# A nanobody against a Lysobacter DUF2845 protein, mutation by mutation

The target is the DUF2845 domain-containing protein from Lysobacter: MFAFTLLAASSAQAAESYAFGNRVLTVGDTAGKLVELAGSPVHKEPVENKFGAHEAERWEFRRDDKTLLVTIRDGKVYQIDEVY

The starting nanobody, numbered sequentially rather than by an antibody scheme: EVQLVESGGGLVQPGGSLRLSCAASGFTFSRSVMSWVRQAPGKGLEWIGRIYGSGVIAYNPSLKSLVTISRDNSKNTLYLQMNSLRAEDTATYYCAKVDPLAISGNGLAGLDYWGQGTTVTVSS

Backbone model:
């Protein structure tokens, strides 16, 4: 059954976002806003681009029964991944 | 030069177990994001899961109960443990290096480097 397509009919943006209560973290927001919303990450991991150069960091946050992984590049949110 | 070599495939009986290995070289494995993907004969690619350098694992929900992904950074080796194998698990299994800046929800995007694959046949 493909009812999920109808349930996802709301506008999907190319940029990822994540809600912290009534506030939203969005790709392009600063790392400072992320810290304000989520507190300090439990882990930071360097991210190398496909040429092996350090380009970003992946910040890990423990949220309820999920892990939120936020990739920070140039001080800004680049990518958001929710892992259950 | 990035190289990925899968091994451990073969013939196994239904209900059996098998562990696949992926030997990696040419990059800093411990900081890499890695995926397993499979392709059954005559079918499309099916993403199995990915493992981050930190050890966090994202699985395809349809396969989560059937597989376990792990890594041994001291041996530059990625593993796929499969249990309770069924005929529908017959496929070629690939490991892939993920572009960590192109991760998407479906799991098949951003797989820049692939191994040659190892074939698993589940047959009585």
């Amino acid at each position: 059954m493909f009812a999920f397509t109808l349930l996802a009919a709301s506008s999907a943006q190319a940029a990822e976002s994540y809600a912290f209560g009534n506030r939203v973290l969005t790709v392009g927001d600063t790392a400072g806003k992320l810290v304000e919303l989520a507190g300090s990450p439990v882990h930071k991991e360097p991210v190398e681009n496909k040429f092996g150069a350090h380009e970003a960091e992946r910040w890990e946050f423990r949220r309820d029964d999920k892990t939120l992984l936020v990739t920070i590049r140039d001080g800004k949110v680049y990518q958001i991944d929710e892992v259950y | 030069e990035v190289q990925l070599v899968e091994s451990g495939g073969g013939l196994v009986q239904p209900g059996g177990s098998l562990r696949l290995s992926c030997a990696a070289s040419g990059f800093t494995f411990s900081r890499s994001v890695m995926s397993w993907v499979r392709q059954a004969p005559g079918k499309g690619l099916e993403w199995i899961g990915r493992i981050y350098g930190s050890g966090v694992i994202a699985y395809n929900p349809s396969l989560k109960s059937l597989v376990t992904i792990s890594r041994d950074n001291s041996k530059n080796t990625l593993y796929l443990q499969m249990n309770s194998l069924r005929a529908e698990d017959t496929a070629t299994y690939y490991c892939a290096k993920v572009d960590p800046l192109a991760i998407s929800g479906n799991g098949l995007a951003g797989l820049d480097y692939w191994g040659q694959g190892t074939t698993v046949t589940v047959s009585s």

Every structure here, and every rise, fall or lack of change in binding, is computed rather than measured.

## The CDR2 and CDR3 loops

Step 1 tries G53Y in the binder's CDR2. All told, the variant is predicted to bind more weakly than the starting design, which remains the running best. G53 hydrogen-bonds through its backbone to target E45, while the tyrosine variant cannot be placed reliably on the target. Glycine lets a backbone approach closely, and there may be no room for a ring.

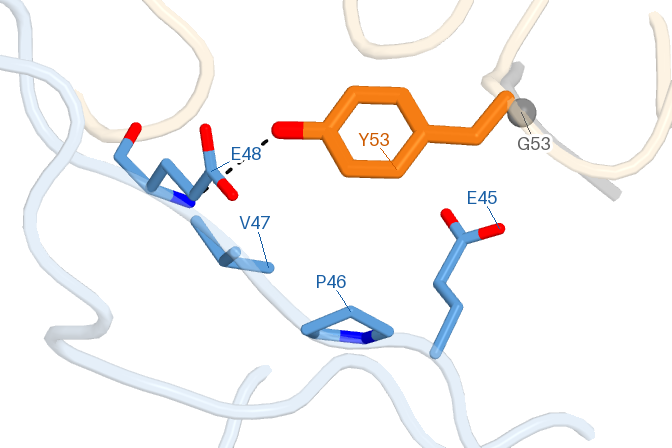
G53Y beside target E45, P46, V47 and E48, with the old side chain gray, the new one orange and target residues blue. Each close-up shows one of several predicted models, with close polar atoms joined by dashes; the text goes by what most predictions agree on, which may be fewer bonds.

Step 2 makes P100N+I103P in CDR3, and predicted binding stays about level. N100 trades proline's packing on target V47 and backbone bond to target Q79 for a hydrogen bond to the backbone of target E48. P103, lacking an amide hydrogen, also loses a backbone bond to Q79. Binder R50 and Y52 release target D81, and binder A58 leaves target V83. Binder S104 takes hold of D81, perhaps compensating. Neither mutation is kept.

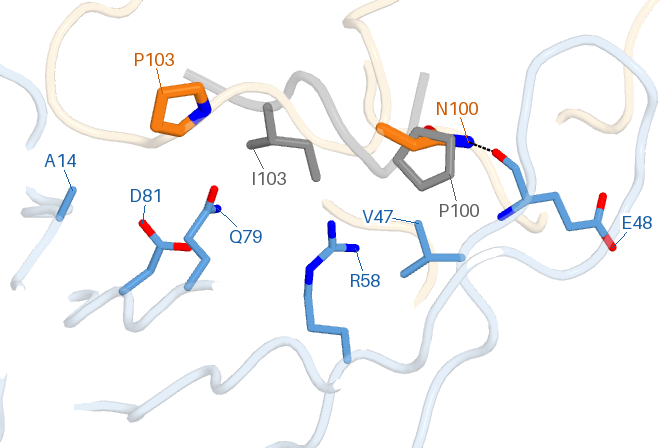
P100N+I103P with target A14, V47, E48, R58, Q79 and D81.

Step 3 swaps P100N+I103A into the running best, with no real change in modelled binding. N100 behaves as before, and A103 retains the backbone bond to target Q79, so that bond needs no large side chain. The same R50, Y52 and A58 contacts vanish from the binder, while its S104 bonds to target D81 and its P61 meets target A9. This pair is also set aside.

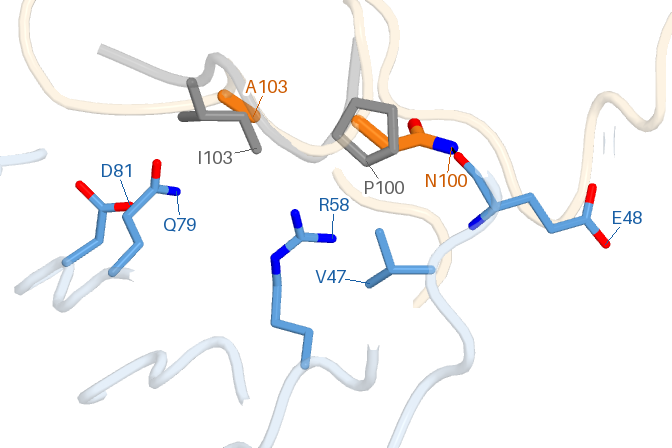
P100N+I103A with target V47, E48, R58, Q79 and D81.

Step 4 is I57T in CDR2. All told, this variant is expected to bind more weakly, and it is dropped. I57 only grazes target V83, and the variant has no dependable bound model, so contacts do not explain the loss. The isoleucine may help support its own loop.

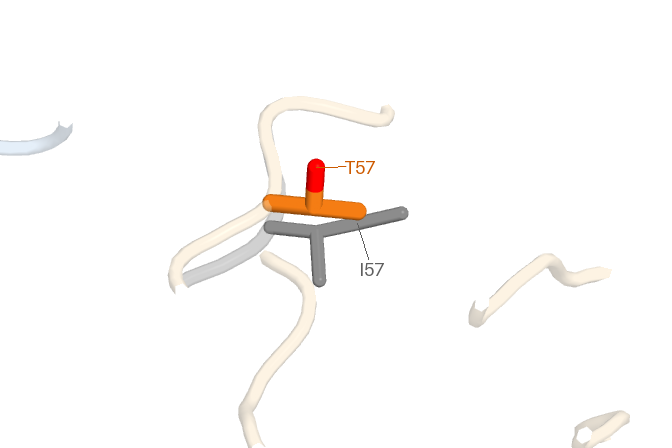
I57T, with no target residue close enough to be drawn.

Step 5 tests L101Y in CDR3: predicted binding goes down. L101 nestles among target V47, N49, E55 and Y78, and its backbone bonds to Y78. How the tyrosine variant would sit is uncertain, but its extra length or its hydroxyl may suit this partly hydrophobic pocket poorly. Leucine stays.

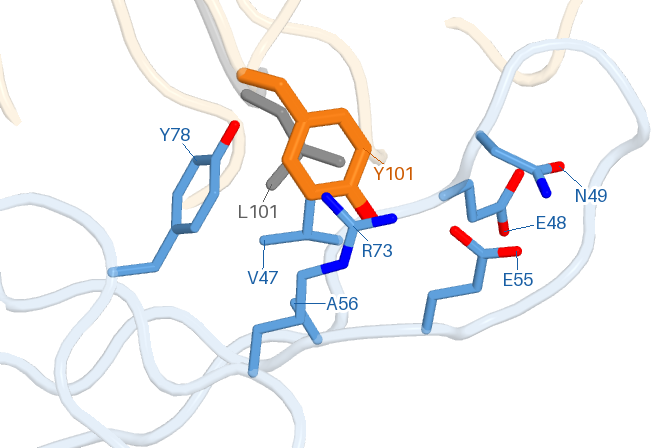
L101Y among target V47, N49, E55, A56, R73 and Y78.

In step 6, putting I57L+A58T into the running best greatly impairs computed binding, and both are discarded. In CDR2, A58 rests against target V83, which I57 just brushes. No trustworthy complex emerges for the variant. A larger, polar threonine could disturb that small hydrophobic contact, though step 4 shows that changing position 57 alone can be costly.

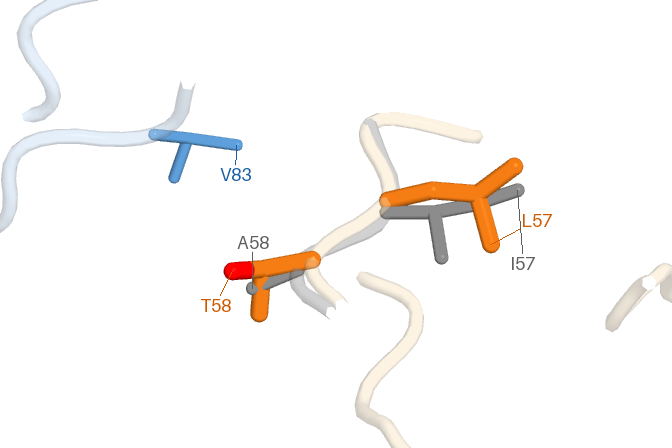
I57L+A58T near target V83, with the variant laid onto the earlier design's pose.

Step 7 combines G53K+I103N. Overall, the variant is predicted to bind far more weakly and is not kept. The original residues make backbone bonds to target E45 and Q79, respectively, and their replacements cannot be located with confidence. Lysine near a glutamate looks attractive, but crowding at 53 may outweigh charge. The asparagine's share is unknown.

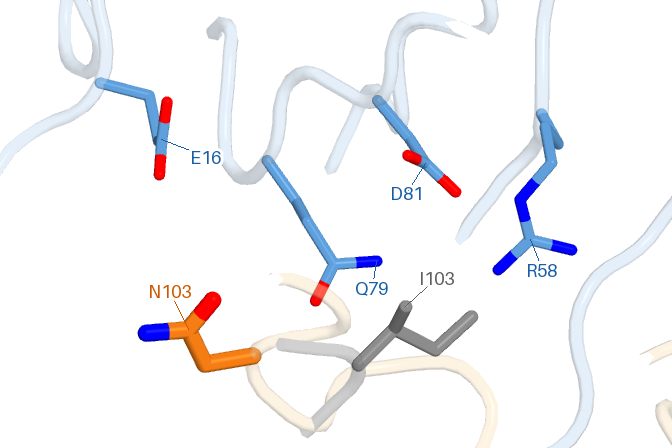
I103N near target E16, R58, Q79 and D81, with the variant laid onto the earlier design's pose.

Step 8 brings Y52H+I103Q: modelled binding falls sharply, and the running best stands. Y52 in CDR2 does two jobs, lying against target R58 and L69 while hydrogen-bonding to target D81. The shorter histidine probably cannot do both, although the variant's placement is unresolved and I103Q may contribute.

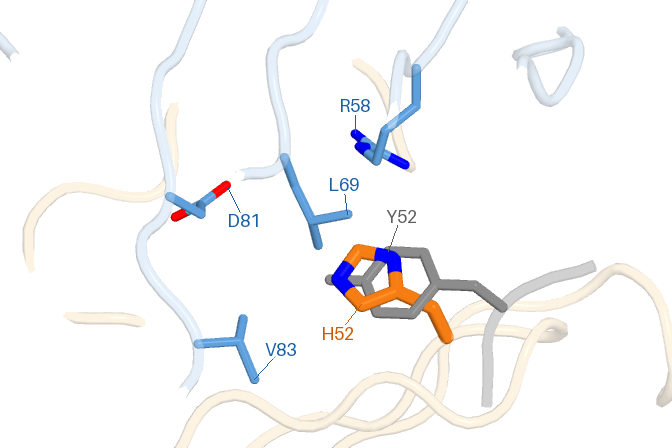
Y52H with target R58, L69, D81 and V83.

## CDR1 and the middle of CDR3

Step 9 introduces R31M+L101F, which boosts predicted binding and becomes the running best. In CDR1, R31's salt bridge to target E48 gives way to methionine packing against target P46, E48 and H54. F101 keeps leucine's contacts and also reaches target A56, although binder P100 loses its backbone bond to target R58. Exposed salt bridges often contribute little because water competes for the charges, so broader packing may be the better bargain. Neither mutation can be credited alone.

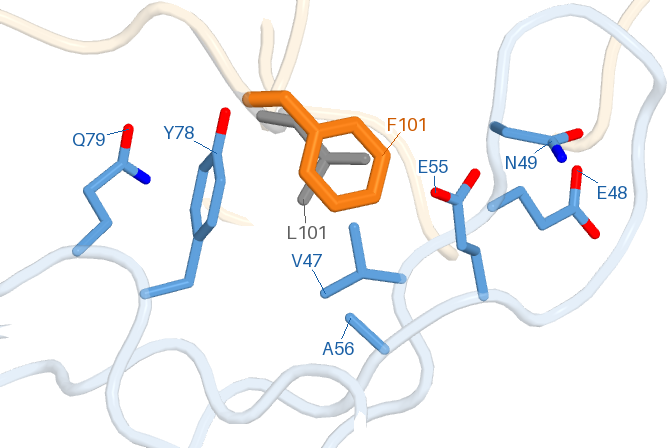
L101F among target V47, N49, E55, A56 and Y78.

Step 10 tries I103P by itself. All told, the variant is computed to bind more weakly, so isoleucine stays. Proline gives up both packing and a backbone bond with target Q79. Binder R50 and Y52 again lose target D81, and binder A58 loses target V83. Bonds gained from binder S104 to D81 and binder G53 to target E45 apparently fall short. The same proline was tolerated in step 2, perhaps owing to N100 or the different background.

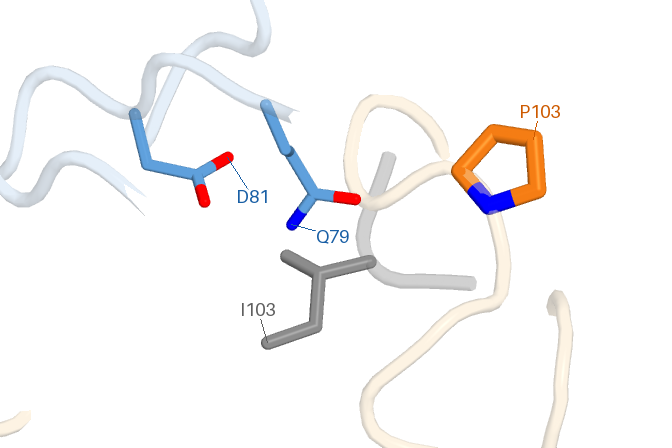
I103P beside target Q79 and D81.

Step 11 makes S104F+G105K in CDR3: expected binding goes down, and the pair is dropped. Both original residues only skim the target. F104 lies against target Q79 and D81 and makes backbone bonds to target A14 and Q79, while K105 hardly engages. Some packing appears elsewhere, but binder R50 loses its salt bridge to D81, and binder P100 and I103 lose their bonds to Q79. The new contacts seem to displace more valuable ones.

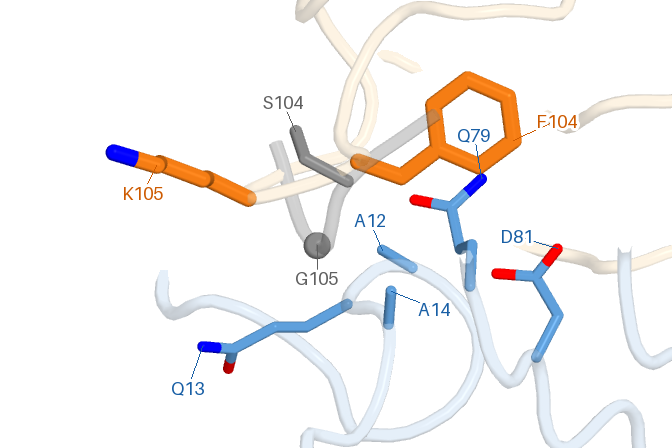
S104F+G105K with target A12, Q13, A14, Q79 and D81.

In step 12, swapping M31Y into CDR1 strengthens predicted binding, and the mutation joins F101 in the running best. Y31 still covers target P46 and E48 but no longer reaches target H54. Elsewhere, binder G53 bonds to target E45 and binder V56 meets target T67, while binder K64 loses a bond to the backbone of target Y84. Aromatic rings often stack well on proline, which plausibly explains the gain.

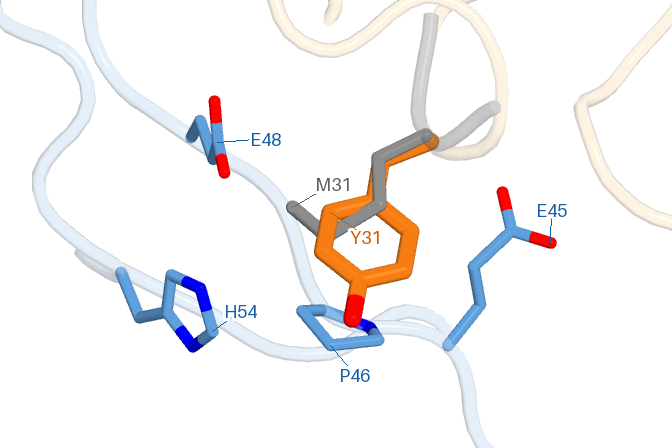
M31Y beside target E45, P46, E48 and H54.

Step 13 pairs Y31F+S104T. On balance, the variant is modelled to bind about the same and is not adopted. F31 keeps the packing on target P46 and E48, and T104, like serine, only brushes target A14. Binder F101 adds a contact with target R73. The ring at 31 appears to matter more than its hydroxyl.

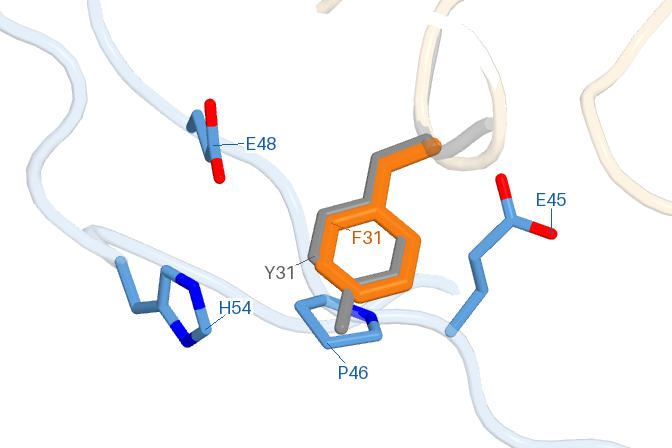
Y31F beside target E45, P46, E48 and H54.

## Around the target strand from E45 to E48

Step 14 tests S54N+F101S: predicted binding drops steeply, and neither is kept. S54 in CDR2 hydrogen-bonds to target E45 and E60, while F101 fills the pocket between target V47 and Y78. The variant finds no convincing bound arrangement. Serine would probably leave that pocket largely empty, and asparagine at 54 may also upset the bonds to the glutamates.

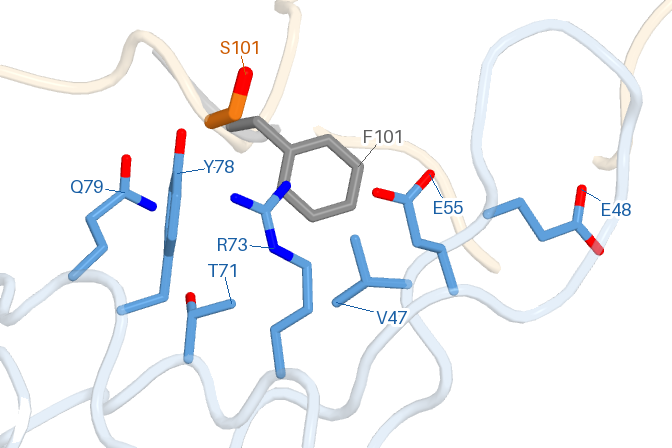
F101S near target V47, E55, R73 and Y78, with the variant laid onto the earlier design's pose.

Step 15 puts Y31R+P100L into the running best, severely impairing computed binding, so both are rejected. The pair removes the ring lying on target P46 and the proline lying on target V47, and the new contacts cannot be assigned reliably. Arginine likely forfeits the aromatic packing, while leucine may loosen or crowd CDR3.

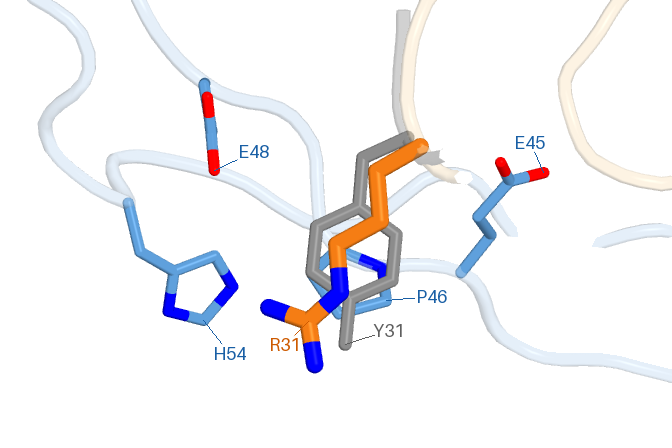
Y31R beside target E45, P46, E48 and H54.

Step 16 is G53S+F101Y. All told, this variant is predicted to bind far more weakly and is discarded. S53 bonds to target E45 through its side chain, replacing glycine's backbone bond. Y101 stays in the pocket but exchanges target E55 for R73 and loses the backbone bond to target Y78. Binder V56 also leaves target T67. The lost backbone bonds may outweigh packing gained by binder Y31 and Y52, and steps 1 and 5 cast suspicion on both positions.

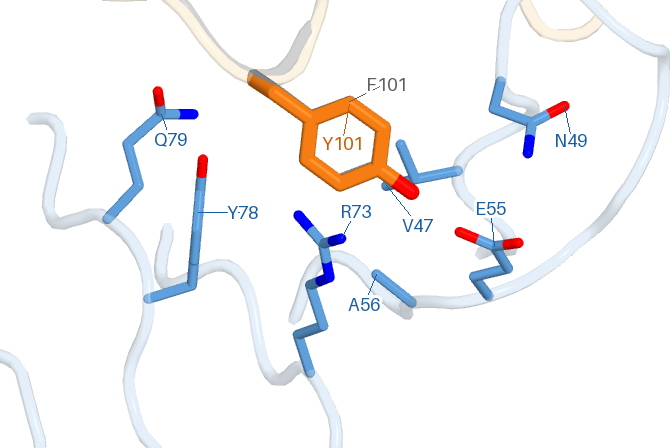
F101Y among target V47, N49, E55, A56, R73 and Y78.

Step 17 tries T28E+P100Y: modelled binding goes far down, leaving the running best unchanged. In CDR1, T28 hydrogen-bonds to target E48, whereas glutamate loses that bond and brings a like charge nearby. Y100 lies against target V47, R58 and T71 and bonds to target Q79 and D81. However, binder R50 and Y52 lose D81, and binder I103 loses Q79. Repulsion, displacement by the ring, or both could be responsible.

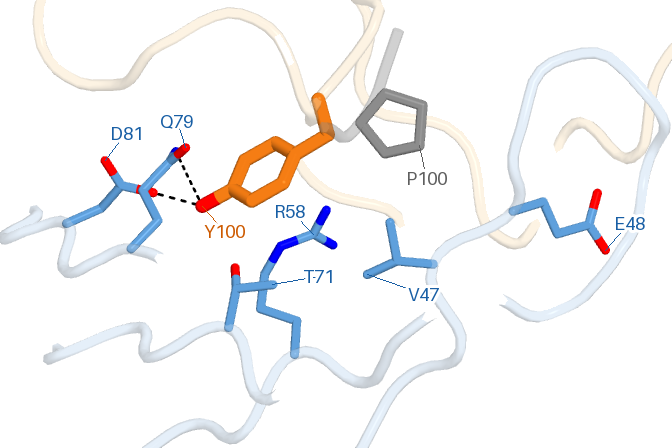
P100Y with target V47, R58, T71, Q79 and D81.

## The interface as a whole

The overall best, from step 12, carries R31Y+L101F relative to the start: EVQLVESGGGLVQPGGSLRLSCAASGFTFSYSVMSWVRQAPGKGLEWIGRIYGSGVIAYNPSLKSLVTISRDNSKNTLYLQMNSLRAEDTATYYCAKVDPFAISGNGLAGLDYWGQGTTVTVSS

It is predicted to bind far more strongly than the starting design, with moderate confidence in the modelled interface.

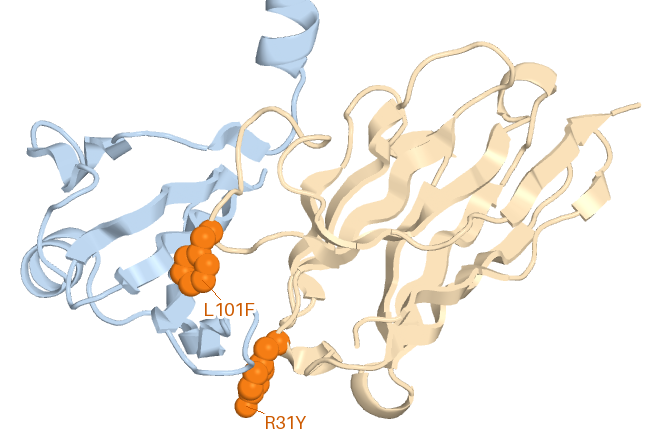
The final complex, with the target pale blue, the binder pale orange and the R31Y+L101F side chains as orange spheres.

The predictions favor aromatic packing at two binder positions. Position 31 suits tyrosine, and probably phenylalanine, against target P46 and E48. Position 101 suits a hydrophobic side chain without a hydroxyl between target V47 and Y78. Phenylalanine is the leading choice, though it was never introduced alone.

In CDR2, they favor keeping glycine at 53 and serine at 54 beside target E45, R50 and Y52 on target D81, and small, nonpolar A58 on target V83, with I57 next to it. Binder T28 offers target E48 an uncharged hydrogen-bond partner. In CDR3, a compact residue at 100 and a backbone at 103 that can bond to target Q79 are the safer choices.

The predictions argue against adding a side chain at 53, tyrosine or serine at 101, and bulk at 100 or 104, although much of that evidence comes from paired mutations. Above all, they favor extra packing that leaves the existing bonds to target E45, Y78, Q79 and D81 in place.